Target, the tail assembly chaperone gp38 from Pantoea (possibly just one domain): MKANISVPDHRGETAYPISGGAPVKITVLGDNPADTITHSPATAFDKWDGEKWVTDGDAQQQSLLDAAASEKSAGVSEVNGITQAWQTQLLPGIITDADKATLTTWMKYVQAVQAADITNAPAISWPKTPE

Starting design, an 86-residue minibinder: QSNKERIEVGLIYIKALKKALEKGDEEDIYHYVTNLRRYLKLVQSPELYKKAYEVLLKYAKEDQKEKYKEAIEFFKEEGEELEKEQ

The predicted pose of the binder on its target:
Amino acid sequence: MKANISVPDHRGETAYPISGGAPVKITVLGDNPADTITHSPATAFDKWDGEKWVTDGDAQQQSLLDAAASEKSAGVSEVNGITQAWQTQLLPGIITDADKATLTTWMKYVQAVQAADITNAPAISWPKTPE
Amino acid sequence: QSNKERIEVGLIYIKALKKALEKGDEEDIYHYVTNLRRYLKLVQSPELYKKAYEVLLKYAKEDQKEKYKEAIEFFKEEGEELEKEQ
């Protein structure tokens, strides 16, 4: 039996919640779920404005800043791991002069990483990693 | 931040690199190549590595390809290694 021609048939299509939730694949006849649209957002940062998907520039920039902050934090954590033994050797005075110089180089690098200006992400000038 | 958002940020970095290559803006090219090397290690997406590699191959001039050949090889090899794991 053929489907009733007056009943919408969206089967095989994908419906996108206007709230930004997970897309829904349509497998049944009839109207699509409420508050969904079958036109996909172009980016992860698109918001529904009542008529169309519009890229939320503020959300996009915030995600770029969040990514840059994560890069900065990862860089600092990496240096802390590399230098931990040298830092603990300072207080008892058992660090060698060569290792102290190396530690100083890494600490200057960390200062530069922390000071890096991320406000213009993605255009960030990271300091050169010591060898 | 969701994995989808992380991938979209990576695509923004790659698009910025493409624009810098088209302009021949050496300062921006250096910044975006450097940023992508850091960022793609965090995201671990074979798709992003492949796109970064392809953009450099397609849009960089020959002297730029030589200047950035280590980065180009890095993007290619990391992307291929991740595909084998997935």
């Amino acid at each position: 039996m053929k489907a009733n021609i007056s009943v919408p048939d969206h089967r095989g299509e994908t419906a996108y919640p206007i709230s930004g939730g997970a897309p829904v694949k349509i497998t049944v006849l009839g109207d699509n779920p409420a508050d969904t649209i079958t036109h996909s957002p172009a980016t992860a940062f698109d918001k529904w404005d009542g008529e169309k998907w519009v890229t939320d520039g503020d959300a996009q920039q915030q995600s770029l800043l969040d990514a840059a902050a994560s890069e900065k934090s990862a860089g600092v954590s990496e240096v802390n791991g590399i230098t931990q033994a040298w830092q603990t050797q300072l207080l008892p005075g058992i660090i060698t002069d060569a290792d102290k110089a190396t530690l100083t180089t890494w600490m200057k690098y960390v200062q530069a990483v922390q000071a890096a200006d991320i406000t213009n992400a993605p255009a960030i000038s990271w300091p050169k990693t010591p060898e | 931040q969701s994995n989808k958002e992380r991938i979209e940020v990576g695509l923004i970095y790659i698009k910025a690199l493409k624009k810098a290559l088209e302009k021949g803006d050496e300062e921006d090219i250096y910044h975006y190549v450097t940023n992508l090397r850091r960022y793609l290690k965090l995201v671990q997406s074979p798709e992003l590595y492949k796109k970064a590699y392809e953009v450099l191959l397609k849009y960089a001039k020959e002297d730029q390809k030589e200047k950035y050949k280590e980065a180009i090889e890095f993007f290619k090899e990391e992307g291929e290694e991740l595909e084998k794991e997935q």

The site combines a helical stretch of the target, including Gln60, Leu64 and Glu71, with loops around Phe45 and Trp126. Binder helix 1 lies mainly against the Phe45 loop and Leu64, while helix 2 faces Glu71 and the Trp126 loop. All structures and binding outcomes here are computed, with nothing measured. Each mutant is compared with the baseline, the best design up to that point.

K4A+V9M+H31F is a poorer predicted binder than the starting design. In the baseline, binder Lys4 only grazes target Ala44, Val9 sits against target Ser63 and Leu64, and His31 rests on target Ser125. A longer methionine or a nonpolar phenylalanine may fit badly, but the mutant has no reliable pose to check.

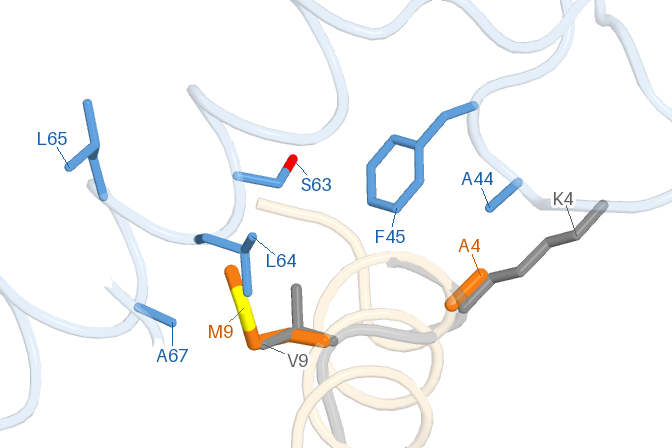
V9M and K4A overlaid on the baseline pose near target Ala44, Ser63 and Leu64, with old side chains gray, new ones orange and target residues blue. Throughout, dashed lines are the polar contacts of just the one model drawn; some don't hold up in repeat predictions, and the text doesn't count them.

With Y32F+R38I, the modelled interaction gets weaker. Binder Tyr32, next to target Pro122, gives up its hydroxyl. Arg38 lies along target Glu71 and Trp126 and hydrogen-bonds to Tyr109, a bond isoleucine's side chain cannot make. That is a plausible cost, though the mutant's placement is uncertain.

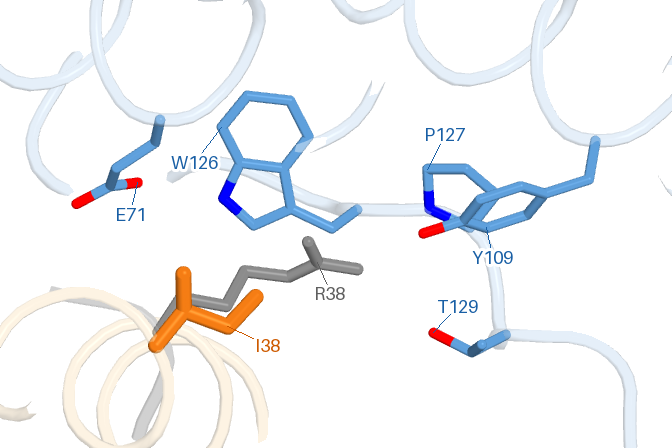
R38I overlaid on the baseline pose, with target Glu71, Tyr109 and Trp126.

K4W+V9Y+N35Y is predicted to impair binding. Large aromatics replace the binder's peripheral Lys4, its compact Val9 beside target Leu64, and Asn35, which hydrogen-bonds to target Trp126. Crowding is a reasonable guess, but no dependable complex emerges to show it.

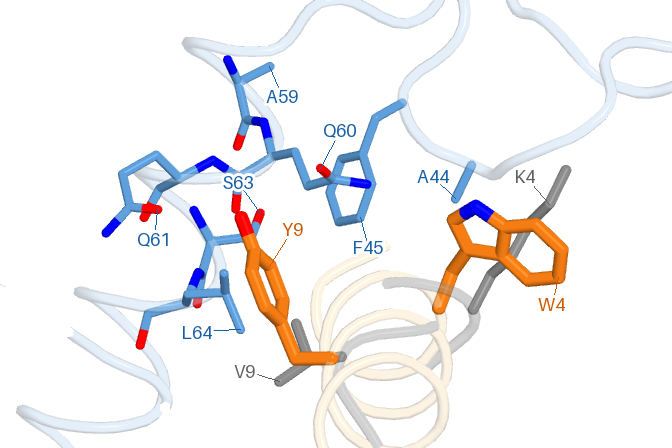
V9Y and K4W overlaid on the baseline pose, near target Ala44, Ser63 and Leu64.

E5V+R38K also gives a poorer predicted binder, with no settled pose. Binder Glu5 leans on target Phe45, and valine is shorter and less comfortable in a helix. Lysine keeps the charge at 38 but lacks arginine's flat guanidinium group, so it may not reproduce the contacts with target Tyr109 and Trp126.

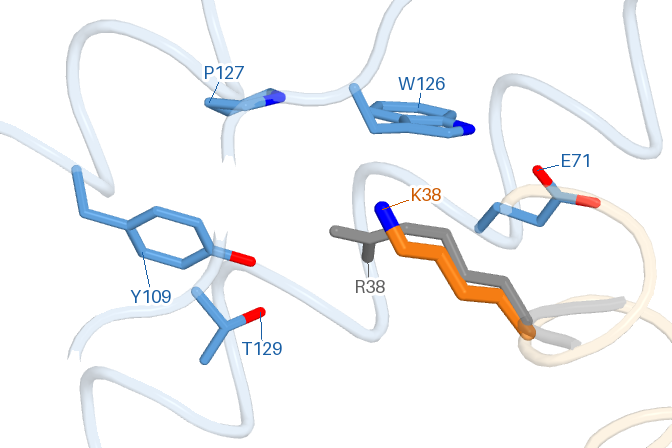
R38K overlaid on the baseline pose, beside target Glu71, Tyr109 and Trp126.

A16H+R38L weakens the modelled interaction, and the binder's position is unresolved. Its Ala16 has no persistent target contact to lose, whereas leucine at 38 cannot hydrogen-bond to target Tyr109. Ile, Lys and Leu at 38 have now all appeared in poorer mutants, which suggests arginine matters, although each came with another substitution.

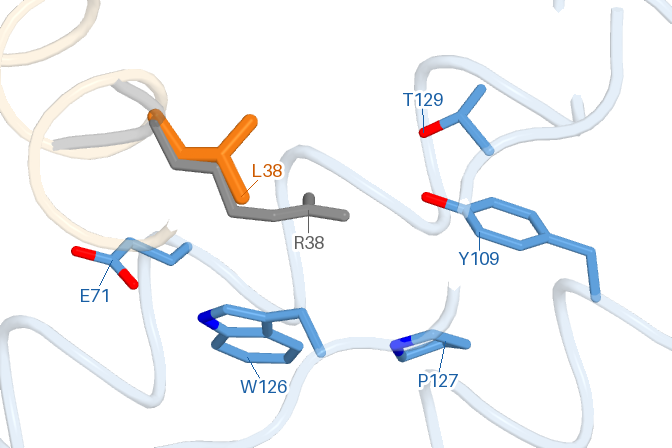
R38L overlaid on the baseline pose, among target Glu71, Tyr109 and Trp126.

Y13P+Y39W is predicted to impair binding. Proline removes the binder ring that touches target Pro122 and is likely to distort helix 1. Tryptophan needs more room where Tyr39 meets target Ala67 and Glu71. Either could explain why the model finds no convincing arrangement.

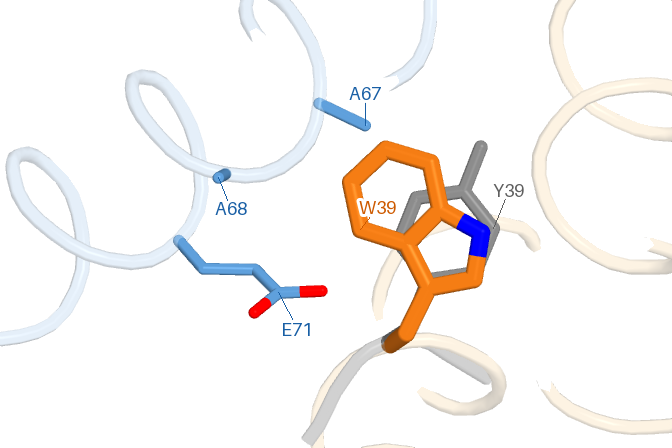
Y39W overlaid on the baseline pose, facing target Ala67, Ala68 and Glu71.

For I12M+Y13F, the modelled interaction is weaker. Binder Ile12 nestles against target Gln60 and Leu64, and methionine trades its branched shape for a flexible chain. Phenylalanine keeps the ring of Tyr13, whose hydroxyl has no evident target partner in this baseline. With no trustworthy pose, the contacts leave the loss unexplained.

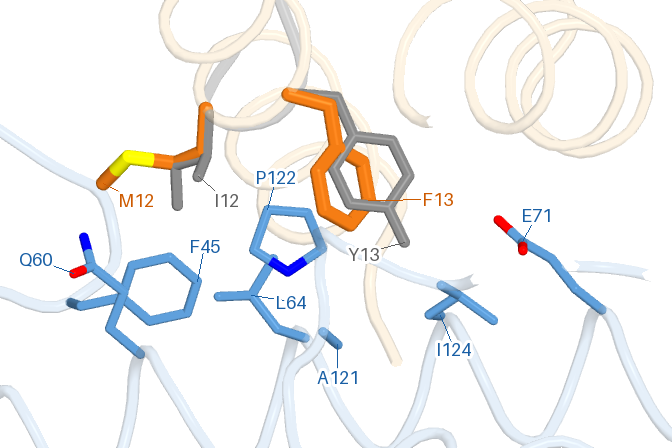
I12M and Y13F overlaid on the baseline pose, with target Gln60, Leu64 and Pro122.

E5K+E8K makes a poorer predicted binder that cannot be placed reliably. Both binder glutamates touch target Phe45, and Glu8 also covers Thr43 and Ala44. Neither forms a salt bridge with the target, so the charge reversal may instead disturb local packing or helix 1 itself.

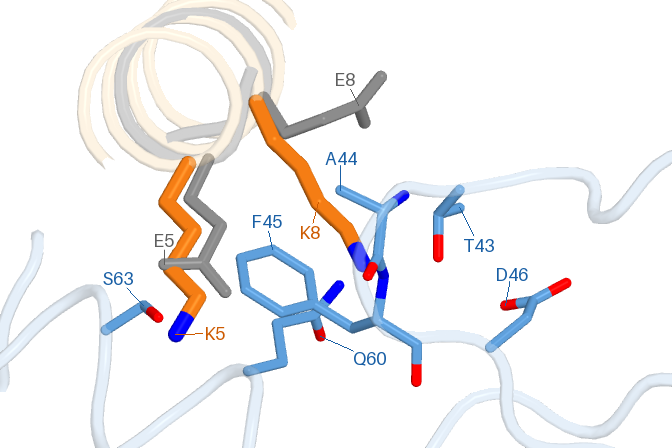
E8K and E5K overlaid on the baseline pose, along target Thr43, Ala44 and Phe45.

E5Q+Y13R is a far better predicted binder and becomes the baseline. Binder Gln5 keeps the Phe45 contact and adds packing and a backbone hydrogen bond at target Ala44, plausibly because its amide can donate a hydrogen bond where a carboxylate cannot. Arg13 forms a salt bridge with target Glu71 in place of tyrosine's Pro122 contact.

The pose shifts too: binder Val9 reaches target Phe45 and His31 reaches Trp126, while Arg38 loses its bond to Tyr109. The gain cannot be assigned to either substitution alone.

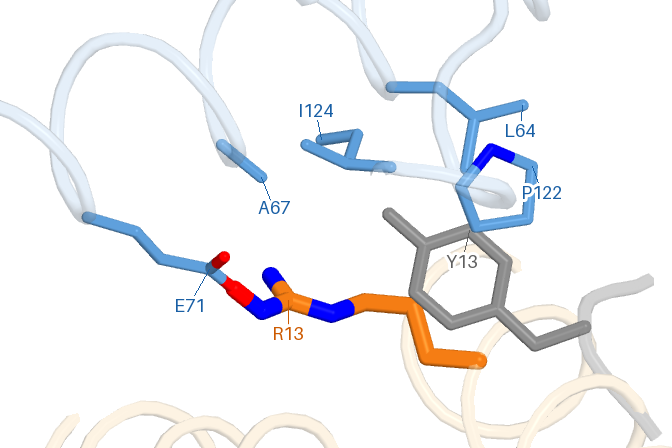
Y13R with target Leu64, Glu71 and Pro122.

Q5L+H31I+Y32R is predicted to impair binding severely, and no clear pose survives. In the new baseline, binder Gln5, His31 and Tyr32 hydrogen-bond to the target backbone at Ala44, Pro127 and Ile124, respectively. Leucine and isoleucine side chains cannot do that, and arginine has a very different geometry from tyrosine, so the mutant probably loses its hold on both loops.

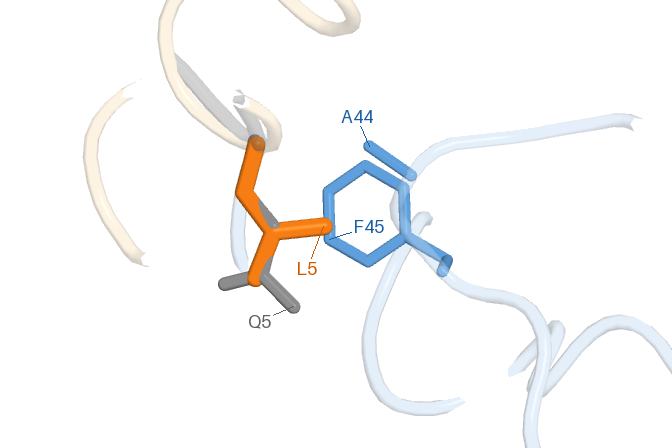
Q5L overlaid on the baseline pose, next to target Ala44 and Phe45.

With Q1N+H31Y, the modelled interaction gets much weaker. Binder Asn1 preserves the hydrogen bond to target Ser63. Tyr31 still lies against target Trp126 but lacks histidine's bond to the Pro127 backbone. That makes position 31 the likelier culprit, though so modest a contact change may not explain so large a drop.

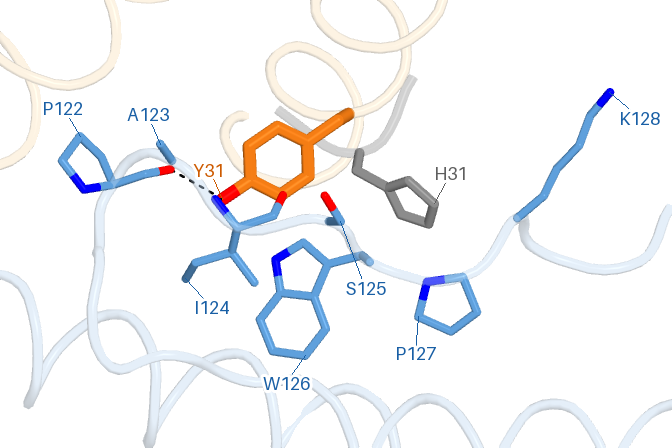
H31Y beside target Ser125, Trp126 and Pro127.

K4A+A16V is predicted to improve binding, and both substitutions carry forward. Binder position 4 stays at the fringe, just brushing target Ala44. Ala16 touches target Pro122 in the baseline, and valine extends that contact to Ala123. A little more nonpolar surface seems to suit this loop, although removing the lysine may also contribute.

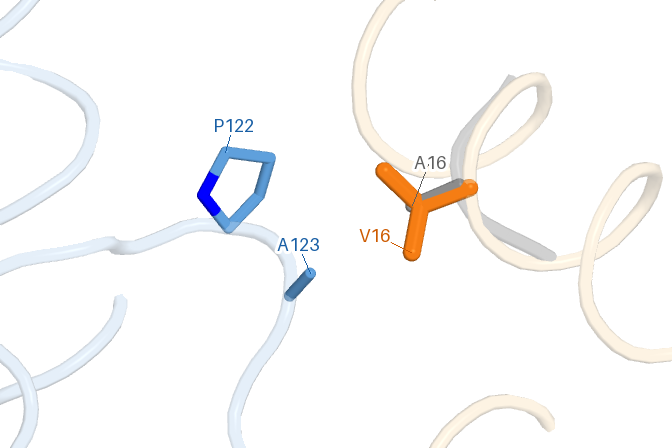
A16V with target Pro122 and Ala123.

R6K+H31N is a poorer predicted binder. Binder position 6 makes no lasting target contact either way. Asn31 stays against target Trp126, but its backbone partner is Ile124 rather than Pro127. Binder Tyr32 loses its own bond to Ile124, and Glu27 leaves target Lys128, so the rearrangement appears to cost more than it returns.

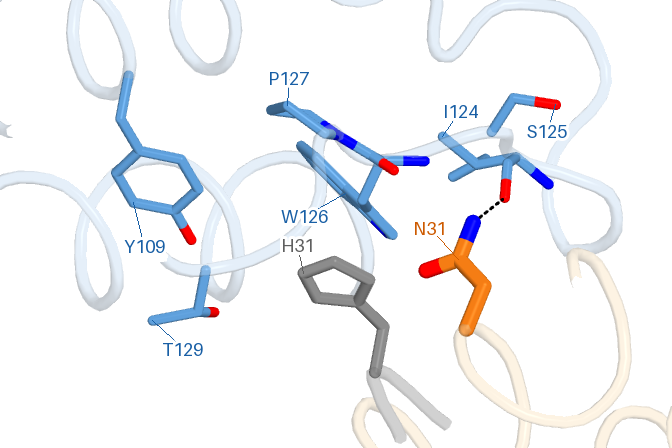
H31N among target Ile124, Trp126 and Pro127.

Q5M+E8N+R13K weakens the modelled interaction sharply, leaving the docking uncertain. Methionine cannot replace binder Gln5's hydrogen bond to target Ala44, and asparagine has less reach than Glu8 toward target Thr43 and Phe45. Lys13 could in principle still pair with target Glu71, but keeping that charge is not enough in this combination.

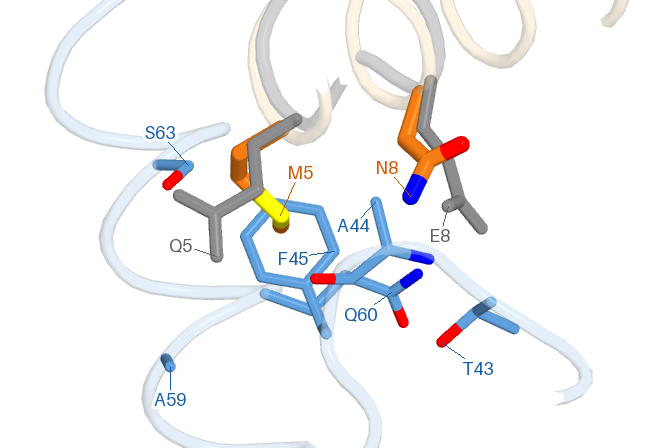
Q5M and E8N overlaid on the baseline pose, by target Thr43, Ala44 and Phe45.

R13Y+E27D+N35S is a better predicted binder and takes over as the baseline. The restored binder Tyr13 replaces the salt bridge to target Glu71 with a hydrogen bond, and its ring lies against Glu71 and Pro122. Ser35 hydrogen-bonds to target Glu71 and Trp126, where asparagine bonded only to Glu71. The shorter Asp27 hardly reaches target Lys128.

Binder Tyr30 now settles against target Trp126 and Pro127 and bonds to the Pro127 backbone, while Val9 leaves target Leu64 and Val16 leaves Pro122 and Ala123. The smaller serine may let helix 2 sit closer, but its effect is not isolated.

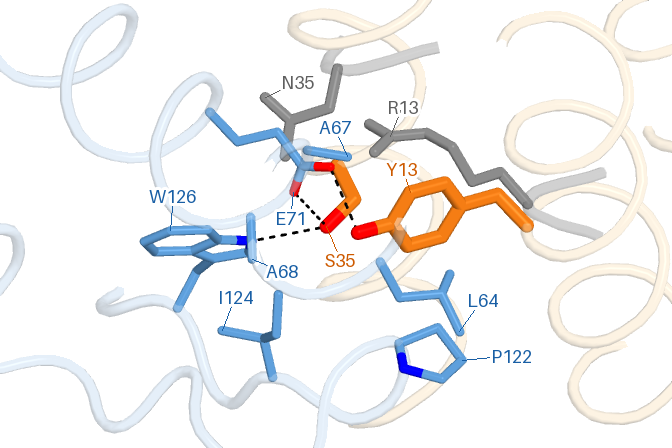
R13Y and N35S with target Glu71, Pro122 and Trp126.

I12T+Y13R gives a far poorer predicted binder. The smaller, more polar Thr12 keeps target Leu64 but loses Gln60. Arg13 regains the Glu71 salt bridge without tyrosine's packing, and binder Tyr30 comes away from target Trp126 and Pro127. Arg13 was part of a large gain earlier, so its value may depend on its neighbours, or Thr12 may be responsible.

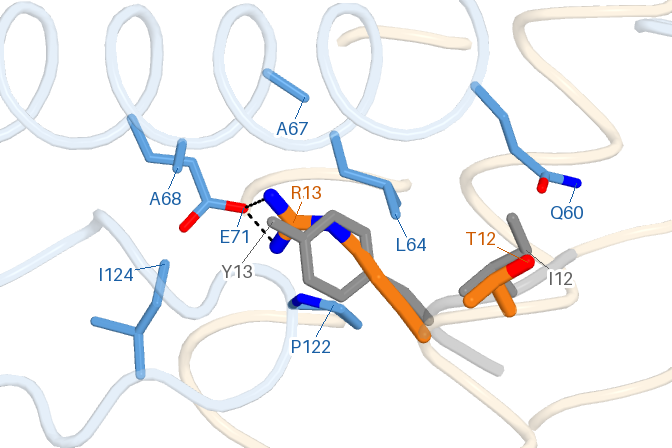
Y13R and I12T with target Gln60, Leu64, Glu71 and Pro122.

E8R+Y13H is predicted to impair binding greatly, with no credible pose. Arginine puts a bulkier, oppositely charged group where binder Glu8 meets target Thr43 and Phe45. Histidine is shorter than Tyr13 and may be unable to span target Glu71 and Pro122.

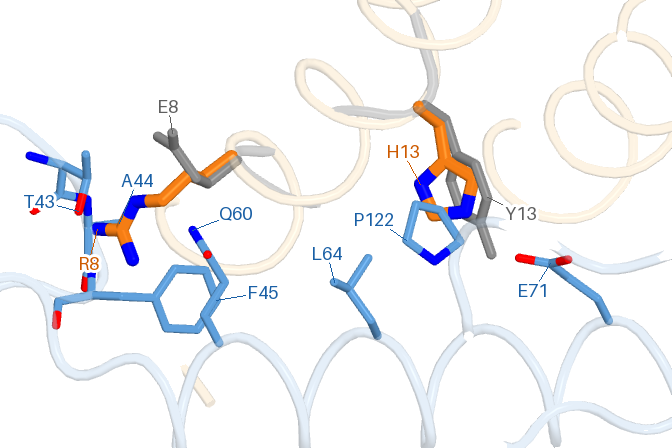
Y13H and E8R overlaid on the baseline pose, near target Thr43, Phe45, Glu71 and Pro122.

Y32H+R37E leaves predicted binding about the same, so the baseline stays. Binder position 32 only skims target Pro122 and Ala123 with either ring. Glu37 gives up arginine's salt bridge to target Glu78, which suggests that bridge is dispensable, perhaps because binder Arg38 also pairs with Glu78 in the baseline.

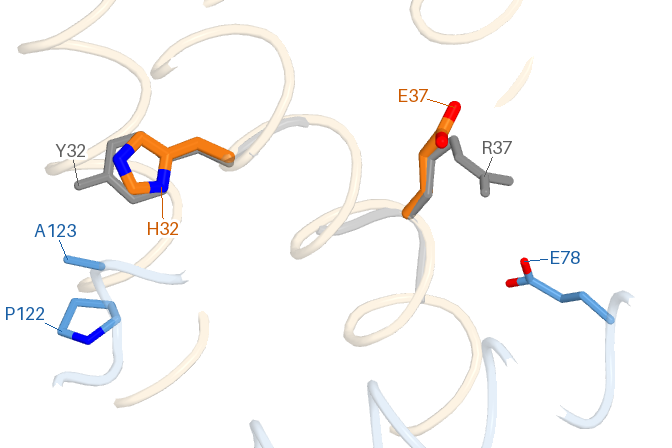
Y32H and R37E with target Glu78, Pro122 and Ala123.

The best design overall carries K4A+E5Q+A16V+E27D+N35S, with Tyr13 back as it began. It is a far better predicted binder than the start, and its interface is modelled with confidence.

Final design: QSNAQRIEVGLIYIKVLKKALEKGDEDDIYHYVTSLRRYLKLVQSPELYKKAYEVLLKYAKEDQKEKYKEAIEFFKEEGEELEKEQ

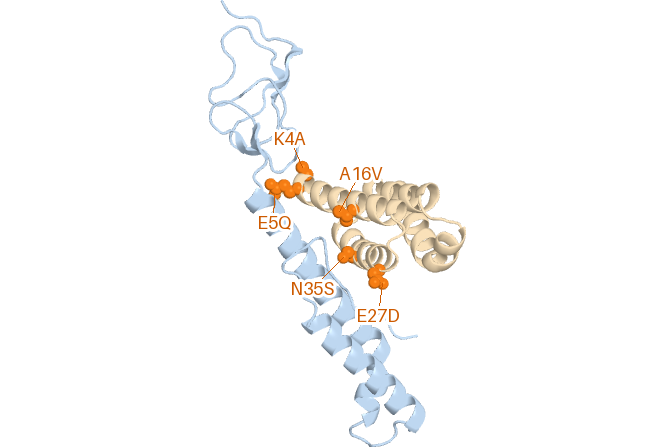
The whole final complex, with the target pale blue, the binder pale orange and side chains that differ from the start as orange spheres.

On binder helix 1, the predictions favor glutamine at 5 to hydrogen-bond to the target's Ala44 backbone, with Glu8 and a compact Val9 against Phe45. They favor a branched hydrophobe, Ile12, over target Gln60 and Leu64. Position 13 does best with a long side chain that bonds to target Glu71, with tyrosine also covering Pro122 in the final design.

On helix 2, they favor Tyr30 and His31 around target Trp126, with the tyrosine bonding to Pro127 and Thr129, and a small polar Ser35 linking Glu71 to Trp126. Arg38 is worth keeping for its reach to target Glu78 and Tyr109, as is Tyr39 against Ala67 and Glu71. Positions 32 and 37 look more forgiving in the final design.

Since every mutant combines substitutions, these preferences are inferences. The predictions argue against positive charge at binder position 8, extra bulk at 9, proline in helix 1, replacing Ile12, His31 or Arg38, and putting purely nonpolar side chains where a polar one bonds to the target's loop backbone.